User: The target is a DUF5655 domain-containing protein from Kribbella.

Target sequence: MSFAAFTPRRHWLDGHVVLAERLDSPRFTKIEVYSPRNILHAFRLHTPTEIDAEVIDWLTRAYAVGQQHHLT

Starting nanobody, numbered sequentially along the chain: QVQLQESGGGLVQAGGSLRVSCAASGRTFSDTAMAWFRQAPGKEREFLAAMASSGSTRYGDSVRGRFTISRDYAKNSVDLQLDGLRPEDTAVYYCAAIEFSSRGRSLLYTFYWGQGTQVTVSS

Backbone model:
């Protein structure tokens, strides 16, 4: 499973991060539990300025999850 | 290509302070974001702080109010000021950079990692 991705749409980007725990944010449009340690969080970005420190936090957490799976 | 190097780690007494730096070479960070993590032996990597290219910041819950992320444009670095240190803050501190780029309408990203700097807090 891809730990994070951005999918272009006509007027926005759909994004997701797979995290080892559930995070709360009004920006998440969907949360889907694949397993207790693999929880998809979906969101939508309309402008580049919406890639703020919160999105950076999400991406870095998701990358850490994917890195751990590759190392084990 | 971006290369990252952490510095500023060391041994400090509880209640003390350190400043860790993440220096980059090869490119300006105008299109990048920076983050700091730490990892103690046997524990999962813990998010500490992030700064977007716009300057917006976010902190992990365990360090909010004690740690401060900032940019040093002269050194082309992102620093993390560690105040009020406790023995449980002992860990290897890592920085990461995320460079965004476009390919048509697609948003792409590349992660760059530092090798880490050890911070040890004695009681």
């Amino acid at each position: 499973m891809s730990f994070a991705a951005f999918t272009p749409r006509r007027h926005w980007l759909d994004g997701h991060v797979v995290l080892a725990e559930r995070l709360d944010s009004p920006r998440f449009t969907k949360i889907e539990v694949y397993s207790p340690r693999n929880i998809l969080h979906a969101f939508r970005l309309h402008t580049p300025t919406e890639i703020d420190a919160e999105v950076i936090d999400w991406l870095t957490r998701a990358y850490a999850v994917g890195q751990q799976h590759h190392l084990t | 290509q971006v290369q990252l190097q952490e510095s500023g780690g060391g041994l400090v007494q509880a209640g003390g302070s350190l400043r860790v730096s993440c220096a980059a070479s090869g490119r300006t960070f105008s299109d990048t974001a920076m983050a700091w993590f730490r990892q103690a032996p046997g524990k999962e990597r813990e998010f500490l702080a992030a700064m977007a290219s716009s300057g917006s910041t976010r902190y992990g819950d365990s360090v909010r109010g004690r740690f401060t992320i900032s940019r040093d444009y002269a050194k082309n670095s992102v620093d993390l000021q560690l105040d009020g240190l406790r023995p449980e803050d002992t860990a290897v501190y890592y920085c990461a950079a995320i460079e965004f780029s476009s390919r048509g309408r697609s948003l792409l990203y590349t992660f760059y990692w530092g090798q880490g700097t050890q911070v040890t807090v004695s009681s």

Advisor: All structures and binding outcomes here are computed estimates, and none has been measured.

User: Binder Ser56 hydrogen-bonds to target Ala53's backbone, Ile98 rests against target Ile56, Leu59 and Thr60, and Arg105 meets target Pro8 and Arg9. Is predicted binding diminished in the S56G/I98R/R105G mutant?

Advisor: Yes, diminished, and no reliable pose emerges. Putting a charge against hydrophobic side chains may be costly, though the glycines could also loosen the loops.

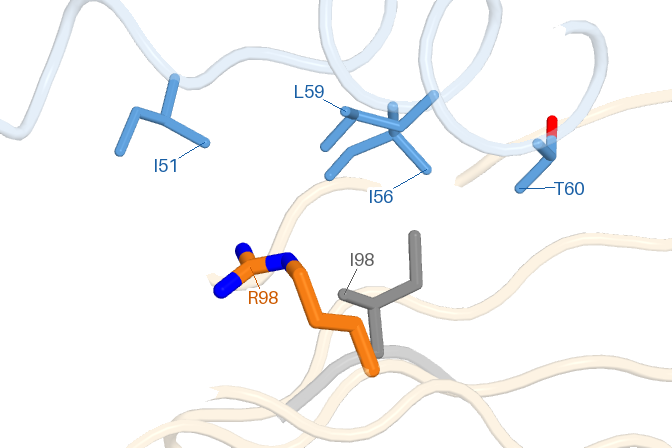
I98R, laid onto the earlier pose, with the old side chain gray, the new one orange, and target Ile51, Ile56, Leu59 and Thr60 blue. Dashes in these pictures mark polar contacts in a single prediction; the text follows the consensus of the predictions, so the two can differ.

User: Binder Arg58 forms salt bridges with target Glu54 and Asp57, and Arg105 hydrogen-bonds to target Arg9's backbone. Is R58Q/R105L predicted to improve on the running best?

Advisor: No, it is a step backward, with no clear placement. Glutamine lacks the charge and leucine the hydrogen-bonding side chain, so either could contribute.

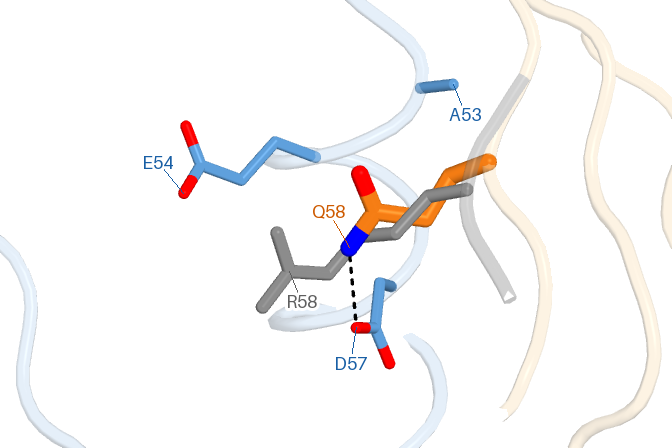
R58Q beside target Ala53, Glu54 and Asp57.

User: Next to Arg58, binder Thr57 grazes target Ala53, while Phe100 nestles among target Ile51, Ile56 and Leu59. Does T57F/R58Y/F100I hurt predicted binding?

Advisor: Yes, it hurts. The pose is uncertain, but losing the positive charge and shrinking a hydrophobic contact are both plausible causes.

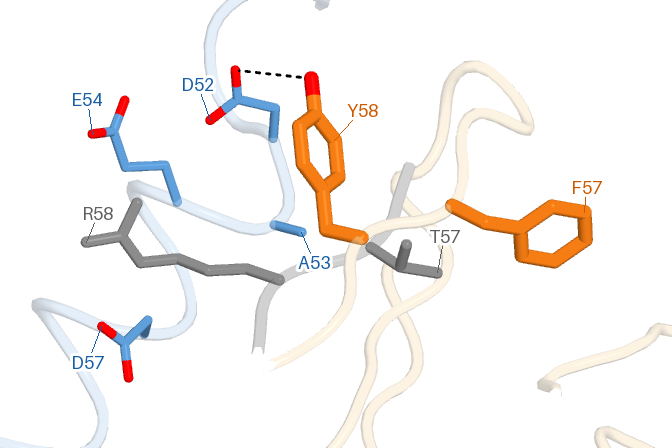
R58Y and T57F near target Asp52, Ala53, Glu54 and Asp57.

User: F100L/L107M changes that same phenylalanine and binder Leu107, which lies against target Phe6 and Leu13. Is predicted binding diminished?

Advisor: Yes, diminished, without a dependable pose. Both replacements are hydrophobic, which suggests that shape also matters in CDR3.

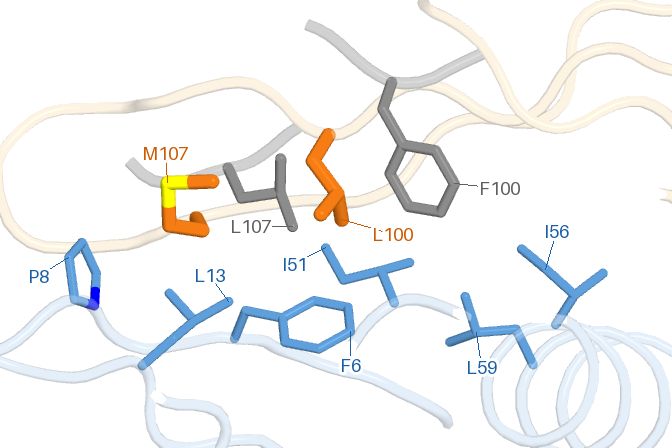
L107M and F100L with target Phe6, Pro8, Leu13, Ile51, Ile56 and Leu59.

User: Binder Ala50 touches target Ile56, Thr57 skims target Ala53, and Phe111 covers target Leu59, Thr60 and Tyr63. Is A50L/T57S/F111M a predicted improvement?

Advisor: No, a step backward, and its placement is unresolved. Leucine may be too large for alanine's space, though its effect is not isolated.

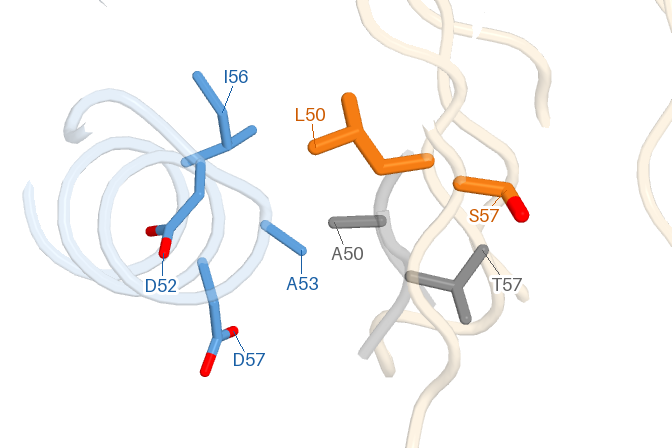
A50L and T57S near target Asp52, Ala53, Ile56 and Asp57.

User: Binder Ala52 touches target Asp52, while Tyr109 contacts target Phe6 and hydrogen-bonds to target Ala4's backbone. Does A52M/Y109I hurt modelled binding?

Advisor: Yes, it hurts, leaving no trustworthy pose. Isoleucine lacks tyrosine's ring and hydroxyl, and methionine might crowd CDR2.

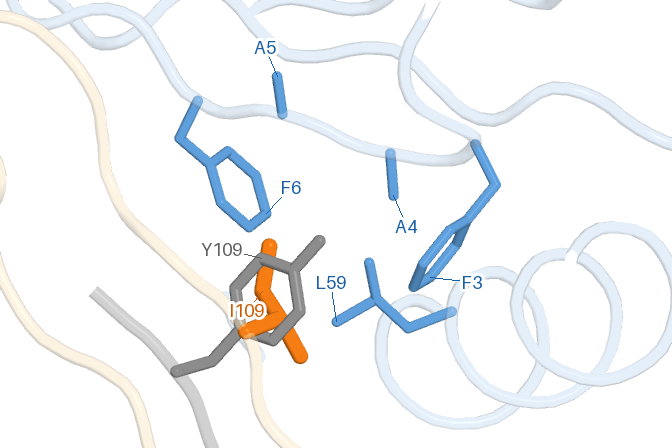
Y109I with target Phe3, Ala4, Ala5, Phe6 and Leu59.

User: Binder Ala35 sits against target Thr60, and Thr57 just reaches target Ala53. Is predicted binding diminished with A35Q/T57Y?

Advisor: Yes, diminished. The contacts are uncertain, but both side chains grow, and glutamine may not fit against the target helix.

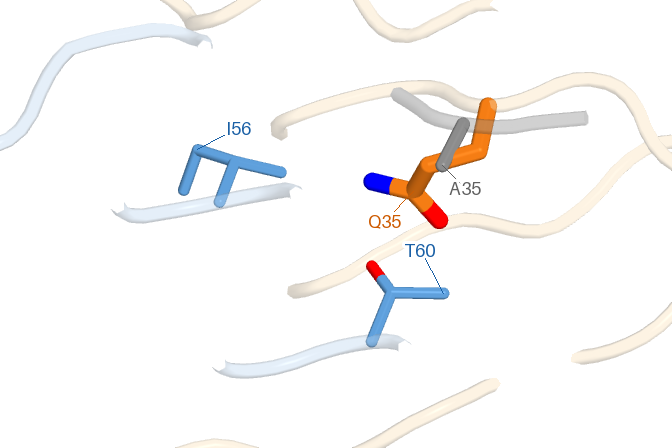
A35Q beside target Ile56 and Thr60.

User: R58K/I98V/S106A changes the binder's salt-bridging Arg58, its helix-facing Ile98, and Ser106, which brushes target Pro8. Is it predicted to beat the running best?

Advisor: Yes, it is an improvement, and all three mutations carry forward. Lys58 keeps the bridge to target Asp57 but loses the one to Glu54. Val98 and Ala106 only graze target Thr60 and Pro8, respectively, while binder Phe37 gains contact with target Arg61, and Trp113 with target Ala64. Smaller side chains may let the framework settle closer.

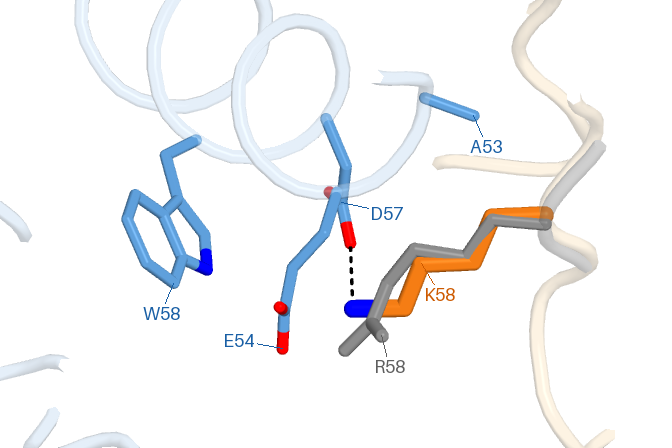
R58K with target Ala53, Glu54, Asp57 and Trp58.

User: Binder Phe100 contacts target Ile51, Ile56 and Leu59, whereas Ala106 hardly meets target Pro8. Does F100L/A106R hurt predicted binding?

Advisor: Yes, badly, and no convincing pose remains. Another loss involving F100L hints that the ring matters, although arginine's bulk and charge could contribute.

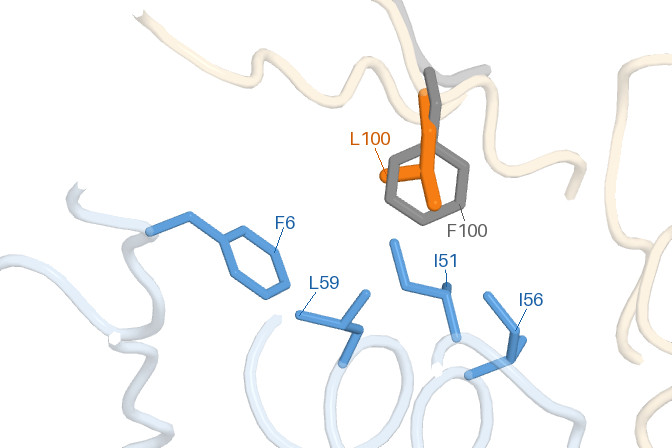
F100L among target Phe6, Ile51, Ile56 and Leu59.

User: Binder Lys58 lies along target Ala53 and Glu54 and pairs with Asp57, while Val98 grazes target Thr60. Is predicted binding diminished with K58T/V98I?

Advisor: Yes, diminished. Thr58 still touches target Ala53 and Asp57, and Ile98 reaches target Ile56, but the salt bridge disappears, and binder Trp113 loses target Ala64. Those losses probably outweigh the added packing.

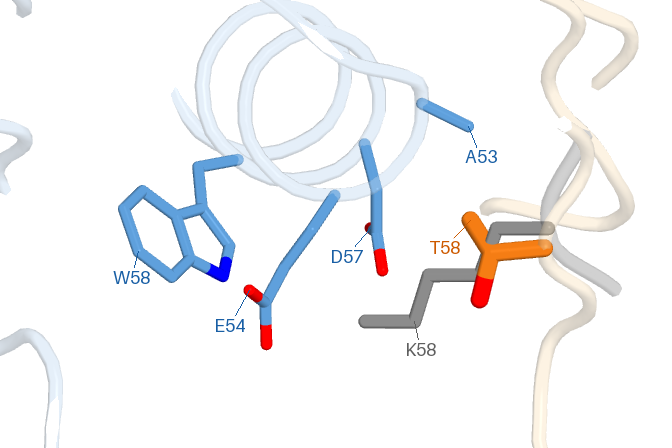
K58T with target Ala53, Glu54, Asp57 and Trp58.

User: K58R/R105Y/L107R replaces that lysine, binder Arg105 at target Pro8 and Arg9, and binder Leu107 at target Phe6 and Leu13. Is it a predicted improvement?

Advisor: No, a large step backward, with no reliable placement. Arg58 is accommodated in the starting design, so suspicion falls on the CDR3 changes, especially the charge facing a hydrophobic patch.

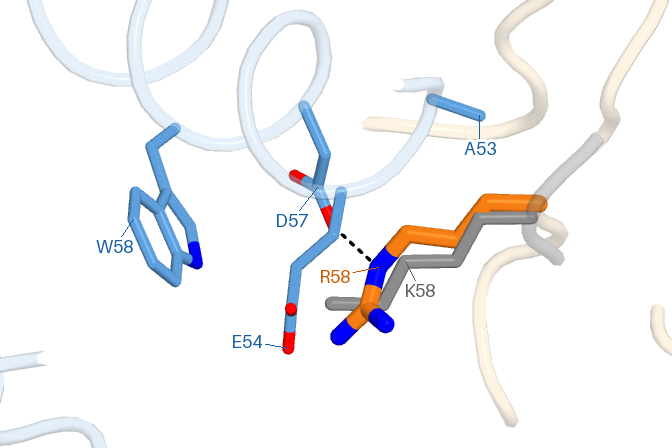
K58R with target Ala53, Glu54, Asp57 and Trp58.

User: Binder Ser56 hydrogen-bonds to target Ala53's backbone, and Phe111 rests on target Leu59, Thr60 and Tyr63. Does S56M/F111I hurt predicted binding?

Advisor: No, it helps greatly, and this mutant becomes the running best. Met56 trades the hydrogen bond for packing against target Asp52, while Ile111 retains target Leu59 and Tyr63. Binder Arg45 gains target Ala64, and Tyr109 gains target Leu59, although Lys58 now sits near the like-charged target Arg61. The interface may fit better overall, but neither mutation can be credited alone.

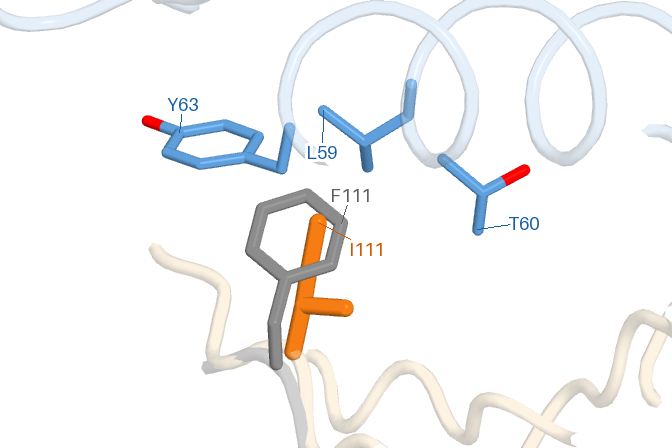
F111I beside target Leu59, Thr60 and Tyr63.

User: Binder Tyr109 now touches target Phe6 and Leu59 and hydrogen-bonds to target Ala4 and Tyr63. Binder Ala52 meets target Asp52, and Leu107 meets target Phe6 and Leu13. Is predicted binding diminished with A52V/L107R/Y109H?

Advisor: Yes, sharply, and the pose is unresolved. Histidine may be too short to replace tyrosine's bonds, and arginine again replaces a hydrophobic contact.

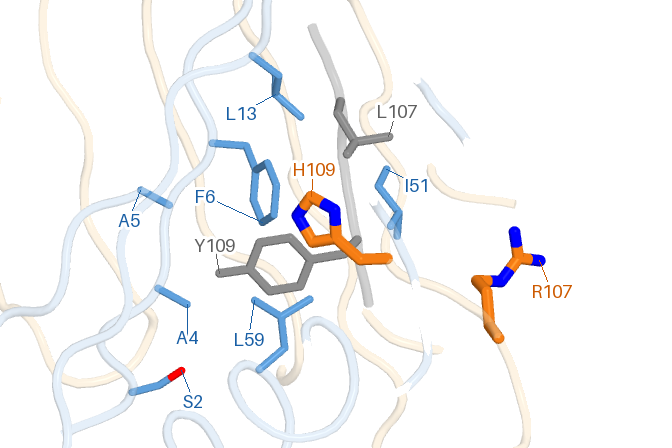
Y109H and L107R with target Ser2, Ala4, Ala5, Phe6, Leu13, Ile51 and Leu59.

User: Binder Met56 contacts target Asp52, Phe100 contacts target Ile51, Ile56 and Leu59, and Ile111 contacts target Leu59 and Tyr63. Is M56H/F100W/I111V predicted to be better?

Advisor: No, far worse. His56 keeps target Asp52, and new hydrogen bonds run from His56 and Tyr109 to the target backbone at Ala53 and Leu59. However, Trp100 loses target Ile56, and Val111 exchanges target Leu59 for Thr60. Binder Phe37, Arg45 and Arg105 also lose target Ala64, Gln68 and Pro8, respectively. The new bonds apparently cannot offset the disrupted packing.

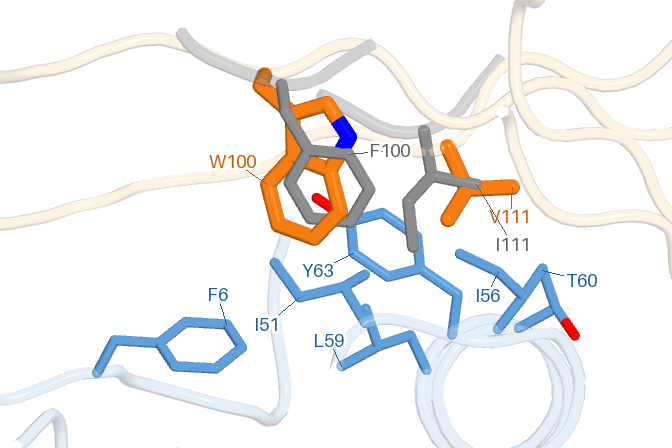
F100W and I111V with target Phe6, Ile51, Ile56, Leu59, Thr60 and Tyr63.

User: Binder Ala33 touches target Ile56, Ala52 touches target Asp52, and Arg105 holds target Pro8 and Arg9. Does A33L/A52M/R105L hurt modelled binding?

Advisor: Yes, severely, with no credible pose. The alanines may sit where larger side chains cannot fit, though the lost arginine complicates that reading.

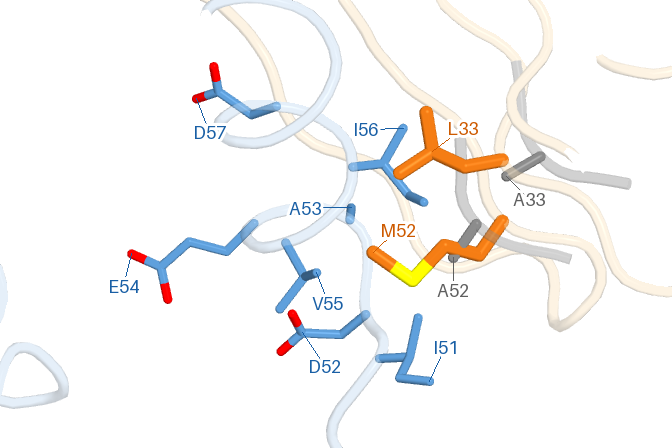
A52M and A33L, laid onto the earlier pose, with target residues Ile51 through Asp57.

User: Binder Ala52 and Met56 both rest against target Asp52. Is predicted binding diminished with A52I/M56T?

Advisor: Yes, greatly, and placement is uncertain. Branched isoleucine may crowd this target loop, while threonine lacks methionine's reach.

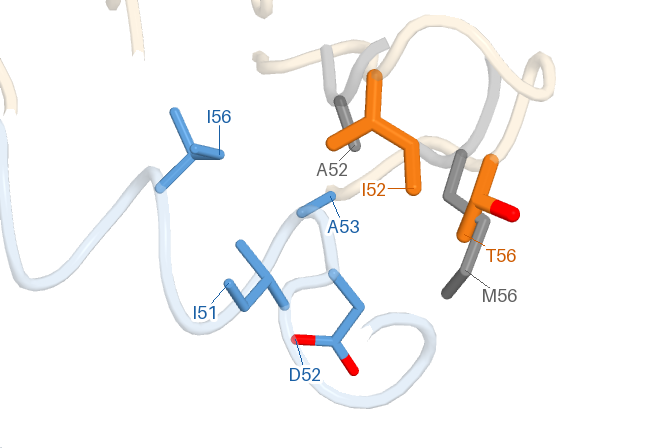
A52I and M56T near target Ile51, Asp52, Ala53 and Ile56.

User: A33I/R105L alters the binder's alanine at target Ile56 and its arginine at target Pro8 and Arg9. Is it a predicted improvement?

Advisor: No, a large step backward, without a dependable pose. Crowding or a lost hydrogen bond could explain it. Every mutant replacing Arg105 fares worse, but none changes it alone.

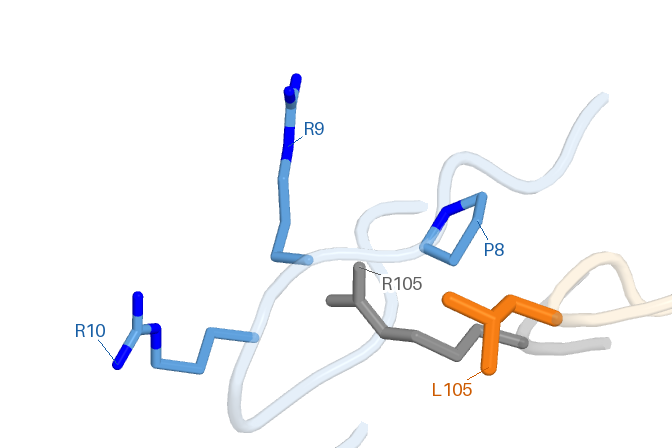
R105L beside target Pro8, Arg9 and Arg10.

User: Binder Met56 lies against target Asp52, and Lys58 pairs with target Asp57, near target Arg61. Does M56T/K58D hurt predicted binding?

Advisor: Yes, badly. Thr56 only skims target Asp52 and Ala53, while Asp58 puts a negative charge beside target Asp57. Binder Ile111 gains target Thr60, but Arg45 loses target Ala64 and Gln68, and Tyr109 loses its hydrogen bond to target Tyr63. Repulsion and reduced packing probably both contribute.

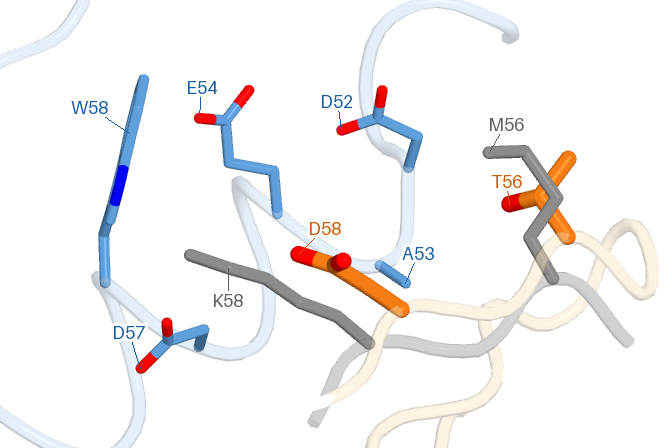
K58D and M56T with target Asp52, Ala53, Glu54, Asp57 and Trp58.

User: Which design is best overall?

Advisor: The one carrying S56M, R58K, I98V, S106A and F111I. It is predicted to bind far better than the start, with moderate confidence in its modelled interface.

Its sequence is: QVQLQESGGGLVQAGGSLRVSCAASGRTFSDTAMAWFRQAPGKEREFLAAMASSGMTKYGDSVRGRFTISRDYAKNSVDLQLDGLRPEDTAVYYCAAVEFSSRGRALLYTIYWGQGTQVTVSS

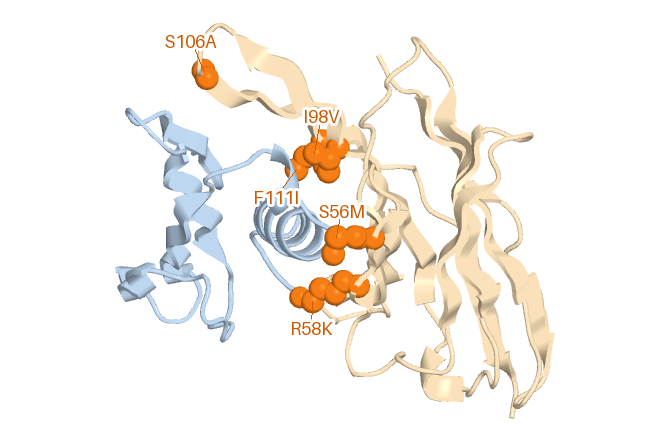
The final complex, with the target pale blue, the binder pale orange, and side chains that differ from the start as orange spheres.

User: What does this target want from a binder?

Advisor: The predictions favor a closely fitted, hydrophobic CDR3: Phe100 against target Ile51, Ile56 and Leu59, Leu107 against target Phe6 and Leu13, and Tyr109 adding hydrogen bonds to target Ala4 and Tyr63. Modestly sized Val98 and Ile111 suit the target helix, and Arg105 reaches target Arg9's backbone.

In CDR2, they favor a positive residue at 58, facing target Asp57, and methionine at 56, against target Asp52. Framework Phe37, Arg45, Phe47 and Trp113 extend the packing, and Glu44 pairs with target Arg37, though no mutant tests these.

They disfavor enlarging binder alanines 33, 35, 50 and 52, putting a charge at 98 or 107, making 58 neutral or acidic, and replacing Phe100, Arg105 or Tyr109. Because every mutant combines mutations, each of these preferences remains an inference.